Substitutions in a minibinder against the phosphohistidine phosphatase SixA

The starting design was a helical minibinder of 93 residues, modelled with its second and third helices lying against SixA, a phosphohistidine phosphatase from Gammaproteobacteria. Every structure described here, and the effect of every sequence change, was computed rather than measured.

Target sequence: MLIYLLRHGVAEEKAASDSARELTHEGAMQTRSMADKFKTHSPIIEKAIMSPYQRARQTAAELRIDFPELDFDVDKDIEPSGDVYAIMDKIESLDAKHVLLVSHNPFLSNLLAVMVDGTMETNRHIGNSTLVCVSIDFVAPGFGNILYTIEP

Starting binder sequence: GAEEAIARLDRLKAERLAEAGDDPLAISDIYNSGRSALKLLRRLQVEGKPEEFFRLHVERQDALVAGKSEVVKRHWEELRPELRRLFDEVLAQ

Here is the predicted structure of the unmutated complex.
């Protein structure tokens, strides 16, 4: 099974609320640059999920320029404070082998650490507009391996 | 079945965390990892090698807790036989 973790691009500091913060021009350009590199991997994505936060929606929209077939479901459980174990349970129960998440730190860093290291206590940094591809045959803590990372 | 085993594990986790100890995050990780393993076991009965998976899970948990506090090690040692028992119950279904 392949799980793709994408952290949203750089966002504006000021907005009506944190969830309304929009992607900067630089954040959009960096996401496009990463997406061009990702396309060269010829990825297959069967399920795409994004946080409801504006910056994640805008990051997903930039990715769709290169991947117009992507149809994102919105899931509040992948917001910055999302439950890593609850999301692993959801992914395990999906009828899909290749899943993309567009989300935030600390959620994505914690999810990556649990999949690869089996604990949230290890620090696994994911930069803005950065995609991590994880191979995981058992969707369980410590069974994941990072195949590649794509930076902007 | 697996739902009953998961419910028993969730009750055990609640009891152990309510008893108050150090390292609540590390303790929760042990129980949450066991919960994920039990949930996956039902699918492995159809598609995989459940006994091999259980052995690997225990091996990884043993390695993870070896560097942790005595409180965390004690919680794992108490959970390990319960987790084995729950796995056997699910496999017997």
């Amino acid at each position: 099974m392949l799980i793709y973790l994408l952290r949203h691009g750089v966002a504006e500091e000021k907005a009506a609320s944190d969830s309304a913060r929009e992607l900067t021009h630089e954040g959009a350009m960096q996401t496009r640059s990463m997406a061009d590199k990702f396309k060269t991997h010829s990825p297959i994505i069967e399920k795409a999920i994004m946080s409801p936060y504006q910056r994640a929606r805008q990051t997903a929209a930039e990715l769709r320029i290169d991947f117009p077939e992507l149809d994102f479901d919105v899931d509040k459980d992948i917001e910055p404070s999302g439950d890593v174990y609850a999301i692993m349970d959801k992914i395990e129960s999906l009828d899909a082998k290749h899943v993309l998440l567009v989300s935030h730190n600390p959620f994505l860093s914690n999810l990556l650490a649990v999949m690869v290291d089996g604990t949230m206590e290890t620090n696994r940094h994911i930069g803005n507009s950065t995609l991590v591809c994880v191979s995981i045959d058992f969707v369980a803590p410590g069974f994941g391996n990072i195949l590649y990372t794509i930076e902007p | 079945g697996a739902e009953e085993a998961i419910a028993r594990l969730d009750r055990l986790k609640a009891e152990r965390l309510a008893e108050a100890g150090d390292d609540p995050l590390a303790i929760s990780d042990i129980y949450n990892s066991g919960r994920s393993a039990l949930k996956l076991l039902r699918r492995l009965q159809v598609e995989g090698k459940p006994e091999e998976f259980f052995r690997l899970h225990v091996e990884r948990q043993d390695a993870l807790v070896a560097g942790k506090s005595e409180v965390v090690k004690r919680h794992w040692e108490e959970l390990r036989p319960e987790l084995r028992r729950l796995f056997d119950e699910v496999l017997a279904q």

Binder helix 2 ran past an acidic helical stretch of the target, where Arg35 and Lys39 formed salt bridges with target Asp89, and Arg43 with target Glu92. Earlier in that helix, binder Asp29 hydrogen-bonded to target Tyr85 and Thr119, Asn32 leaned on Tyr85, and Ser33 touched Pro141. The largely hydrophobic target loop from Phe138 to Phe143 also received Leu40 and Leu44 from helix 2, and Phe53, Leu56 and Arg60 from helix 3. Farther along, binder Leu64 and Lys68 met a second target loop at Gly118 and Glu121.

Each step below was made on the best design up to that point, called the reference, and compared with it.

Step 1. The substitution p.Phe53Leu was predicted to weaken binding. In the reference, this helix 3 ring rested against target Phe138, Ala140 and Phe143. The variant could not be placed reliably, so its contacts are unknown. Leucine is hydrophobic too, but smaller and not flat, and it probably covered that aromatic patch less well. Phe53 stayed.

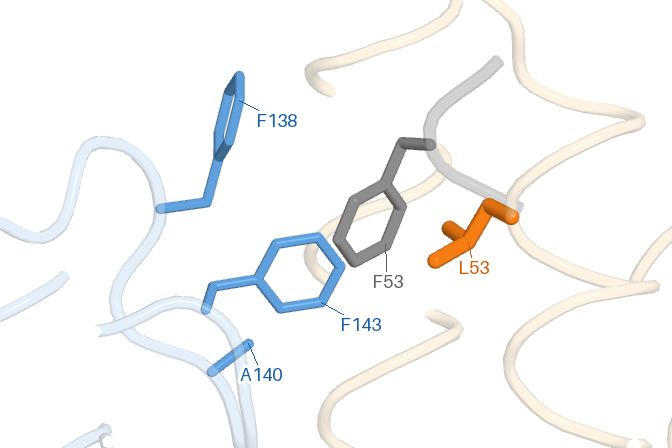
Close-up of p.Phe53Leu with target Phe138, Ala140 and Phe143; in the close-ups the old side chain is gray, the new one orange and the target's residues blue. The close-ups each come from a single predicted structure, whose polar contacts are dashed; the discussion ignores those that don't recur across predictions.

Step 2. With p.Asp29Glu, in helix 2, the computed outcome was essentially unchanged. Aspartate had hydrogen-bonded to target Tyr85 and Thr119. The longer glutamate gave up Tyr85, kept its bond to Thr119 while lying against that residue, and reached the backbone of Met120. It also brought its negative charge close to target Glu121. Gains and costs seem to have cancelled, and the substitution was not kept.

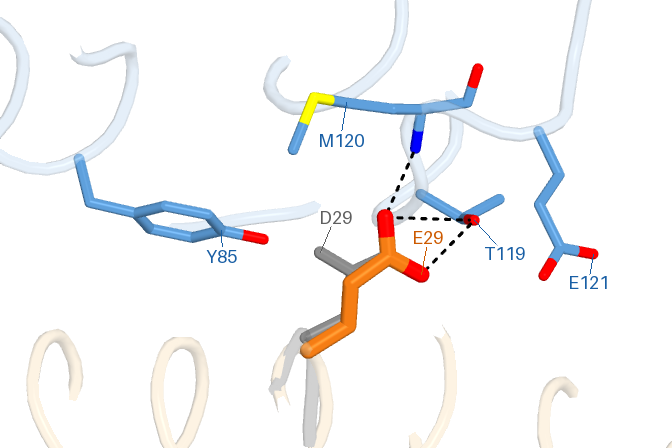
Close-up of p.Asp29Glu with target Tyr85, Thr119, Met120 and Glu121.

Step 3. The pair p.Asn32Trp/p.Arg43His, both in helix 2, was computed to be strongly unfavorable. Asn32 had lain against target Tyr85, while Arg43 had run alongside target Glu92, pairing with its carboxylate and hydrogen-bonding to its backbone. No trustworthy arrangement emerged for the variant. Histidine is shorter than arginine and mostly uncharged, and tryptophan may have been too bulky beside Tyr85, but their effects could not be separated. Neither was retained.

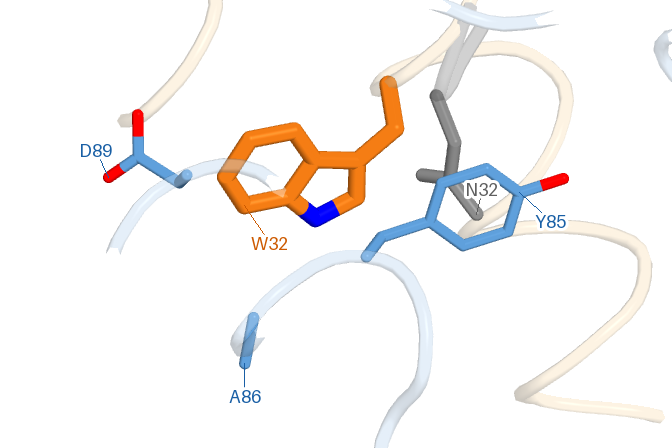
Close-up of p.Asn32Trp with target Tyr85, Ala86 and Asp89.

Step 4. Replacing two arginines, p.Arg43Lys/p.Arg60Ser, was predicted to be damaging. Besides altering the partner of target Glu92, this removed the helix 3 side chain that had hydrogen-bonded to the backbone of target Gly142 and lain across Gly142 and Phe143. The variant's position on the target was uncertain. Lysine preserves charge without arginine's broad hydrogen-bonding head, and serine has little reach, so either could have contributed. The reference stood.

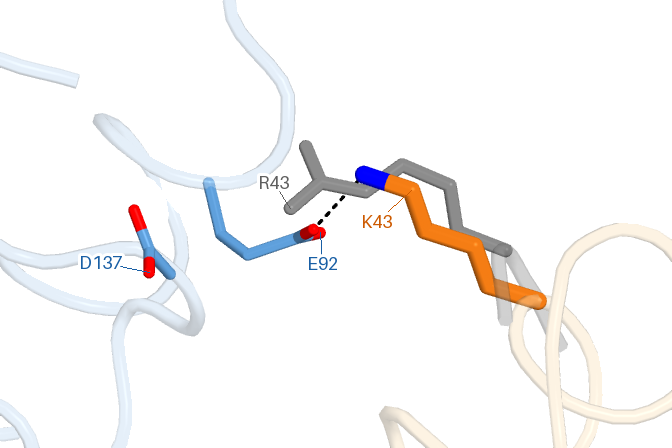
Close-up of p.Arg43Lys with target Glu92 and Asp137.

Step 5. On its own, p.Arg60Gln was computed to be unfavorable, which showed that this position mattered independently of Arg43. Again there was no dependable model of the complex. Glutamine can donate hydrogen bonds, but it is shorter and neutral, and it plausibly could not both reach the target's Gly142 backbone and cover Phe143. The arginine was kept.

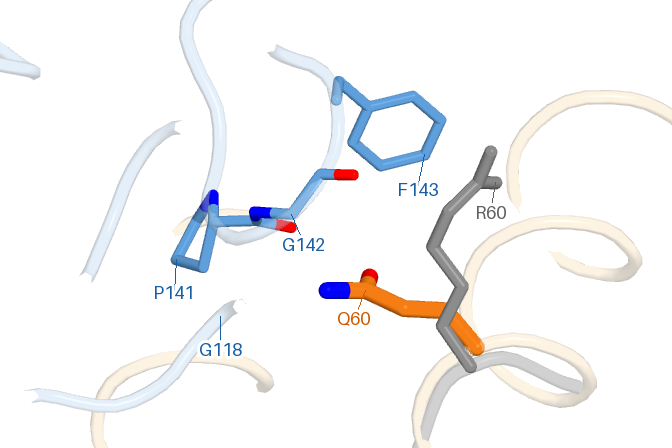
Close-up of p.Arg60Gln with target Gly118, Pro141, Gly142 and Phe143.

Step 6. For p.Arg43Gln/p.Arg60Glu, the prediction was much weaker binding, and the binder's placement was left unresolved. Glutamine at 43 could not form a salt bridge with target Glu92. Glutamate at 60 could not donate a hydrogen bond to the Gly142 backbone, and it would have put a negative charge in the neighborhood of target Asp117. Both are reasonable suspects, though neither was tested alone. The pair was discarded.

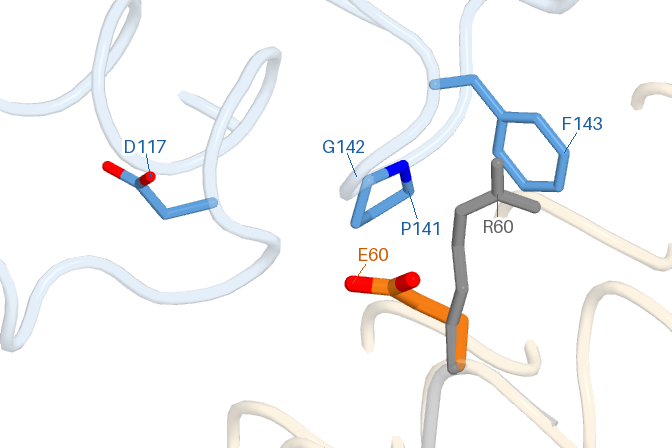
Close-up of p.Arg60Glu, with the variant laid onto the earlier design's pose, showing target Asp117, Pro141, Gly142 and Phe143.

Step 7. The helix 2 substitution p.Ser33Asn was predicted to strengthen binding greatly. Serine had simply touched target Pro141. Asparagine kept that contact and added a hydrogen bond to the backbone of target Gly118, so that one side chain now linked both target loops. Its slightly longer reach and amide group probably suited the accessible backbone of a glycine. Elsewhere, binder Asp29 lost its hydrogen bond to Tyr85 and binder Arg35 its salt bridge with Asp89, which suggests that neither interaction was essential. This variant became the reference.

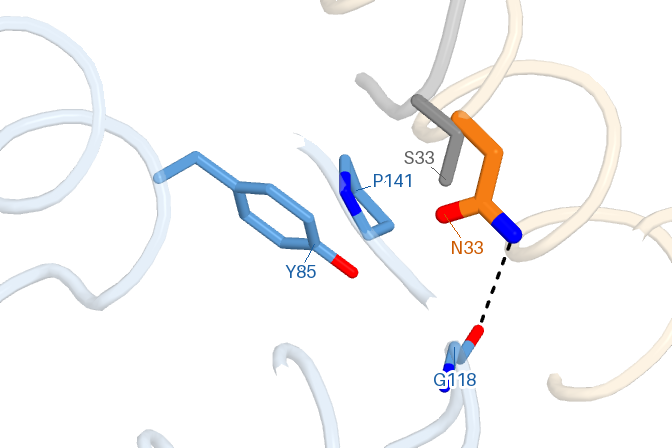
Close-up of p.Ser33Asn with target Tyr85, Gly118 and Pro141.

Step 8. In the loop after helix 3, p.Lys68Arg was predicted to be tolerated, with no real gain or loss. Arginine maintained the lysine's salt bridge with target Glu121 and added a hydrogen bond to Thr119. At the edge of the interface, where water competes for polar groups, that extra bond may have been worth little. Lys68 remained.

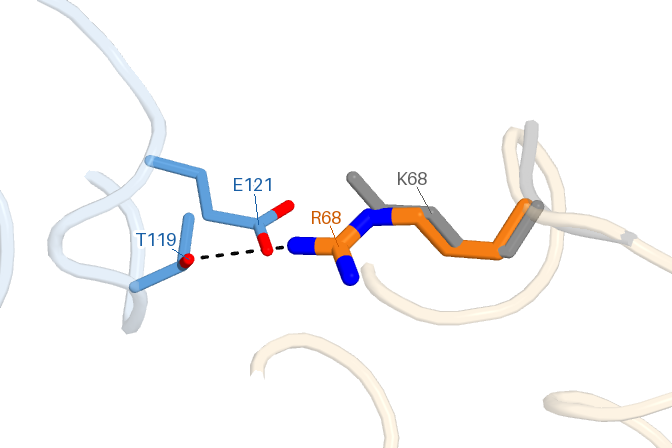
Close-up of p.Lys68Arg with target Thr119 and Glu121.

Step 9. Introducing p.Leu40Glu into helix 2 was computed to be highly unfavorable. Leucine had sat between target Glu92 and Phe138. Glutamate instead touched Val139 and hydrogen-bonded to its backbone, but it placed a carboxylate near that of Glu92, and binder Arg43 lost its bond to the Glu92 backbone. Charge repulsion and the loss of nonpolar cover apparently far outweighed the new hydrogen bond. Leucine was retained.

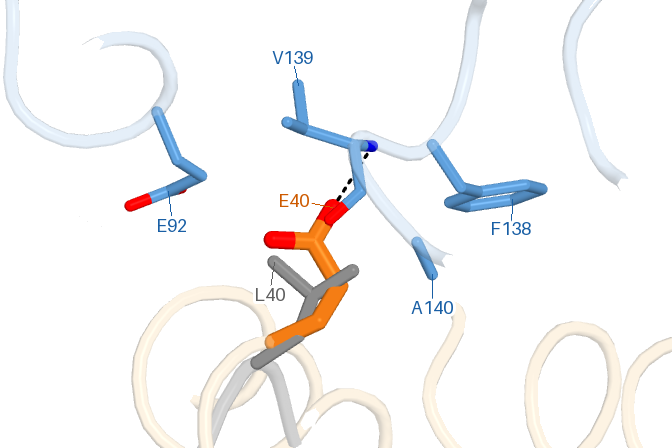
Close-up of p.Leu40Glu with target Glu92, Phe138, Val139 and Ala140.

Step 10. The combination p.Arg43Ala/p.Phe53Trp was predicted to be severely damaging. Alanine hardly reached target Glu92, forfeiting the salt bridge and backbone hydrogen bond. Tryptophan still lay against target Ala140 and Phe143 but no longer against Phe138, so the larger ring engaged less of the patch. Binder Asp29 regained its bond to Tyr85, without rescuing the variant. The blame could not be divided between the substitutions, and both were dropped.

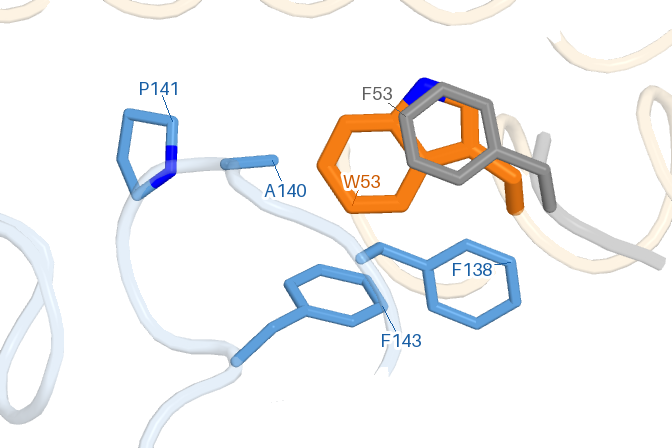
Close-up of p.Phe53Trp with target Phe138, Ala140, Pro141 and Phe143.

Step 11. Together, p.Arg60Lys/p.Leu64Phe in helix 3 were predicted to weaken binding. Lysine reproduced the arginine's hydrogen bond to the target Gly142 backbone and its contact with Gly142 and Phe143. Phenylalanine rested on target Thr119, as Leu64 did in the current reference. The contacts therefore did not explain the result, and either substitution might have been responsible. The reference was unchanged.

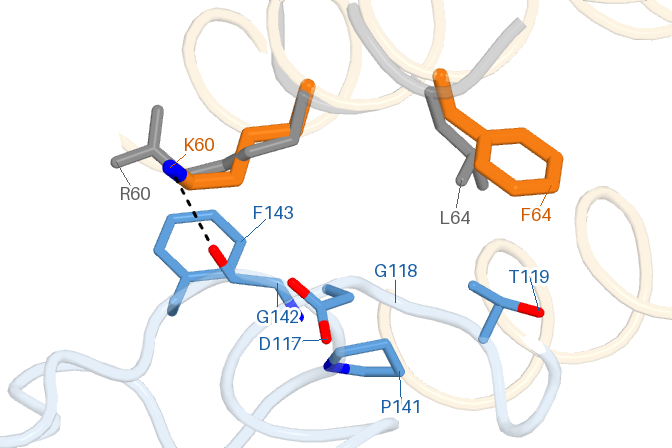
Close-up of p.Arg60Lys/p.Leu64Phe with target Asp117, Gly118, Thr119, Pro141, Gly142 and Phe143.

Step 12. A single substitution, p.Arg43Leu, was computed to be very unfavorable. Leucine only grazed target Glu92, with nothing to replace the salt bridge or backbone hydrogen bond. This isolated a position that had previously been changed only in pairs. Since the variants carrying histidine, lysine, glutamine or alanine there also fared poorly, the simplest reading was that Glu92 was best served by arginine's combination of length, charge and hydrogen-bond donors. Arg43 stayed.

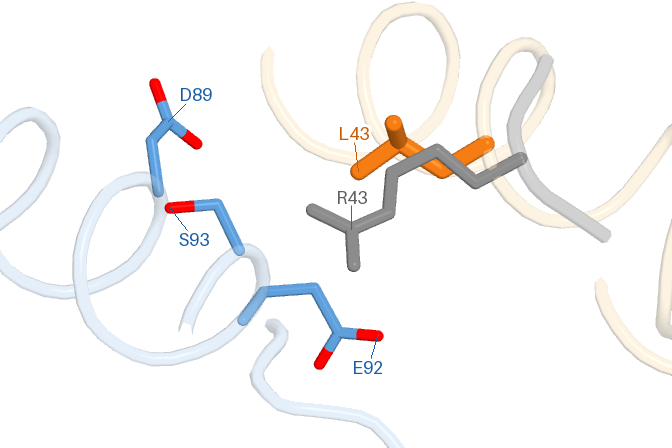
Close-up of p.Arg43Leu with target Asp89, Glu92 and Ser93.

Step 13. Toward the end of helix 2, p.Leu44Pro was predicted to be damaging. Leucine had contacted target Phe138, whereas proline made no consistent contact with the target. The surroundings rearranged as well: binder Gln45 hydrogen-bonded to Glu92 and Val46 met Phe138, while Leu40 lost Phe138 and Phe53 lost Ala140. Proline lacks the backbone amide hydrogen that a helix relies on, so local distortion probably added to the loss of the leucine. It was not carried forward.

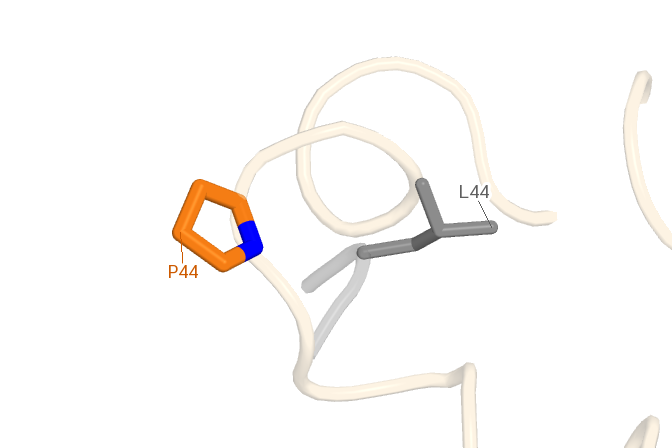
Close-up of p.Leu44Pro, with the old binder laid onto the new pose and no target residue close enough to be drawn.

Step 14. The pair p.Leu25Gln/p.Pro50Ala was predicted to be advantageous. Early in helix 2, glutamine lay against target Glu121 just as leucine had, and a polar amide may be the better neighbor for a carboxylate. Position 50, in helix 3, had no lasting target contact as either proline or alanine. However, the adjacent binder Lys49 now reached target Phe138, while Leu40 lost touch with that ring. Removing the proline may have let the start of helix 3 settle differently, but neither substitution could be credited alone. Both entered the new reference.

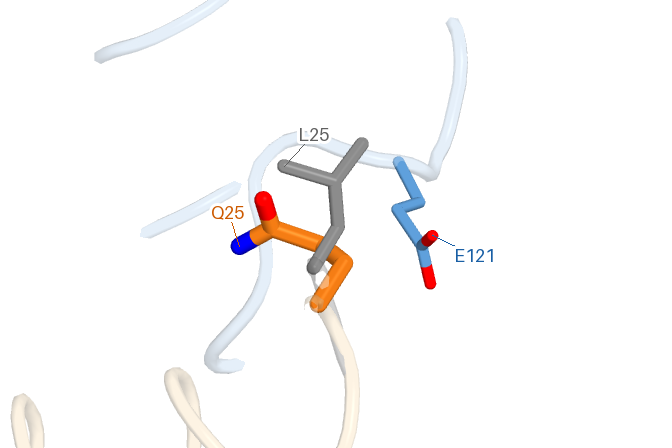
Close-up of p.Leu25Gln with target Glu121.

Step 15. Repeated in this background, p.Asp29Glu was computed to be unfavorable, although it had been neutral in step 2. Both aspartate and glutamate hydrogen-bonded to target Thr119, lay against it and sat near the like charge of Glu121. Glutamate again added a bond to the Met120 backbone, and binder Asn33 gained one to Tyr85, but binder Gln25 lost its contact with Glu121. The longer side chain may have competed with Gln25, which was absent in step 2, though the contacts gave no firm explanation. Asp29 was kept.

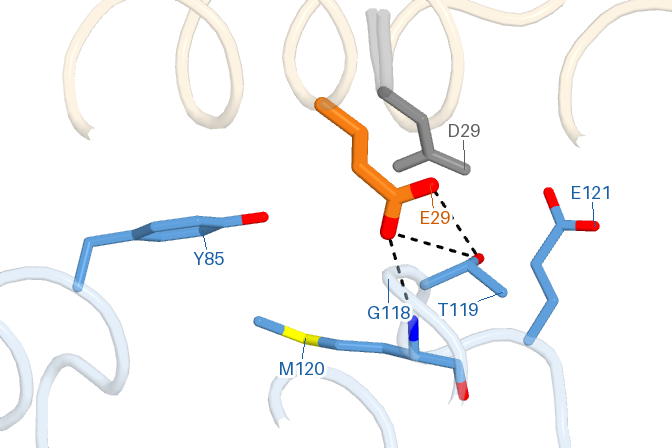
Close-up of p.Asp29Glu with target Tyr85, Gly118, Thr119, Met120 and Glu121.

The best design overall came from step 14 and carried p.Leu25Gln/p.Ser33Asn/p.Pro50Ala. Its interface was modelled with confidence, and it was predicted to bind far better than the starting design.

Final binder sequence: GAEEAIARLDRLKAERLAEAGDDPQAISDIYNNGRSALKLLRRLQVEGKAEEFFRLHVERQDALVAGKSEVVKRHWEELRPELRRLFDEVLAQ

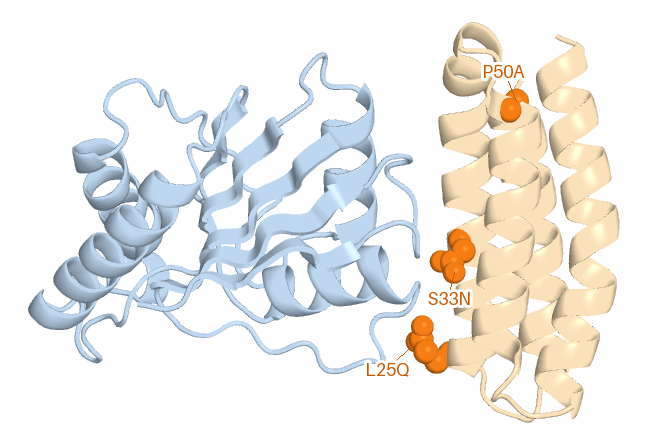
The whole final complex, with the target in pale blue, the binder in pale orange and the side chains that differ from the start as orange spheres.

Against this face of SixA, the predictions favored a binder that covered the Phe138 to Phe143 loop with nonpolar side chains while meeting the nearby acids with positive charge. Phenylalanine at binder position 53 and leucines at 40 and 44 were preferred to the alternatives tried. Arginine was favored at 43, opposite target Glu92, and at 60, against target Gly142 and Phe143. The clearest gain came from asparagine at 33, which joined target Pro141 to the Gly118 backbone. At 68, lysine and arginine served target Glu121 about equally, and Gln25 and Ala50 were favored as a pair. Binder Lys39 on target Asp89 and Leu56 on Phe143 persisted in the final interface but were never tested.

The predictions argued against an acid at binder position 40 beside target Glu92, a proline at 44, a shorter or uncharged replacement for either arginine, and a longer acid at 29 in the improved design. They also cautioned against valuing a new hydrogen bond in isolation, since those added at positions 29, 40 and 68 brought no computed benefit.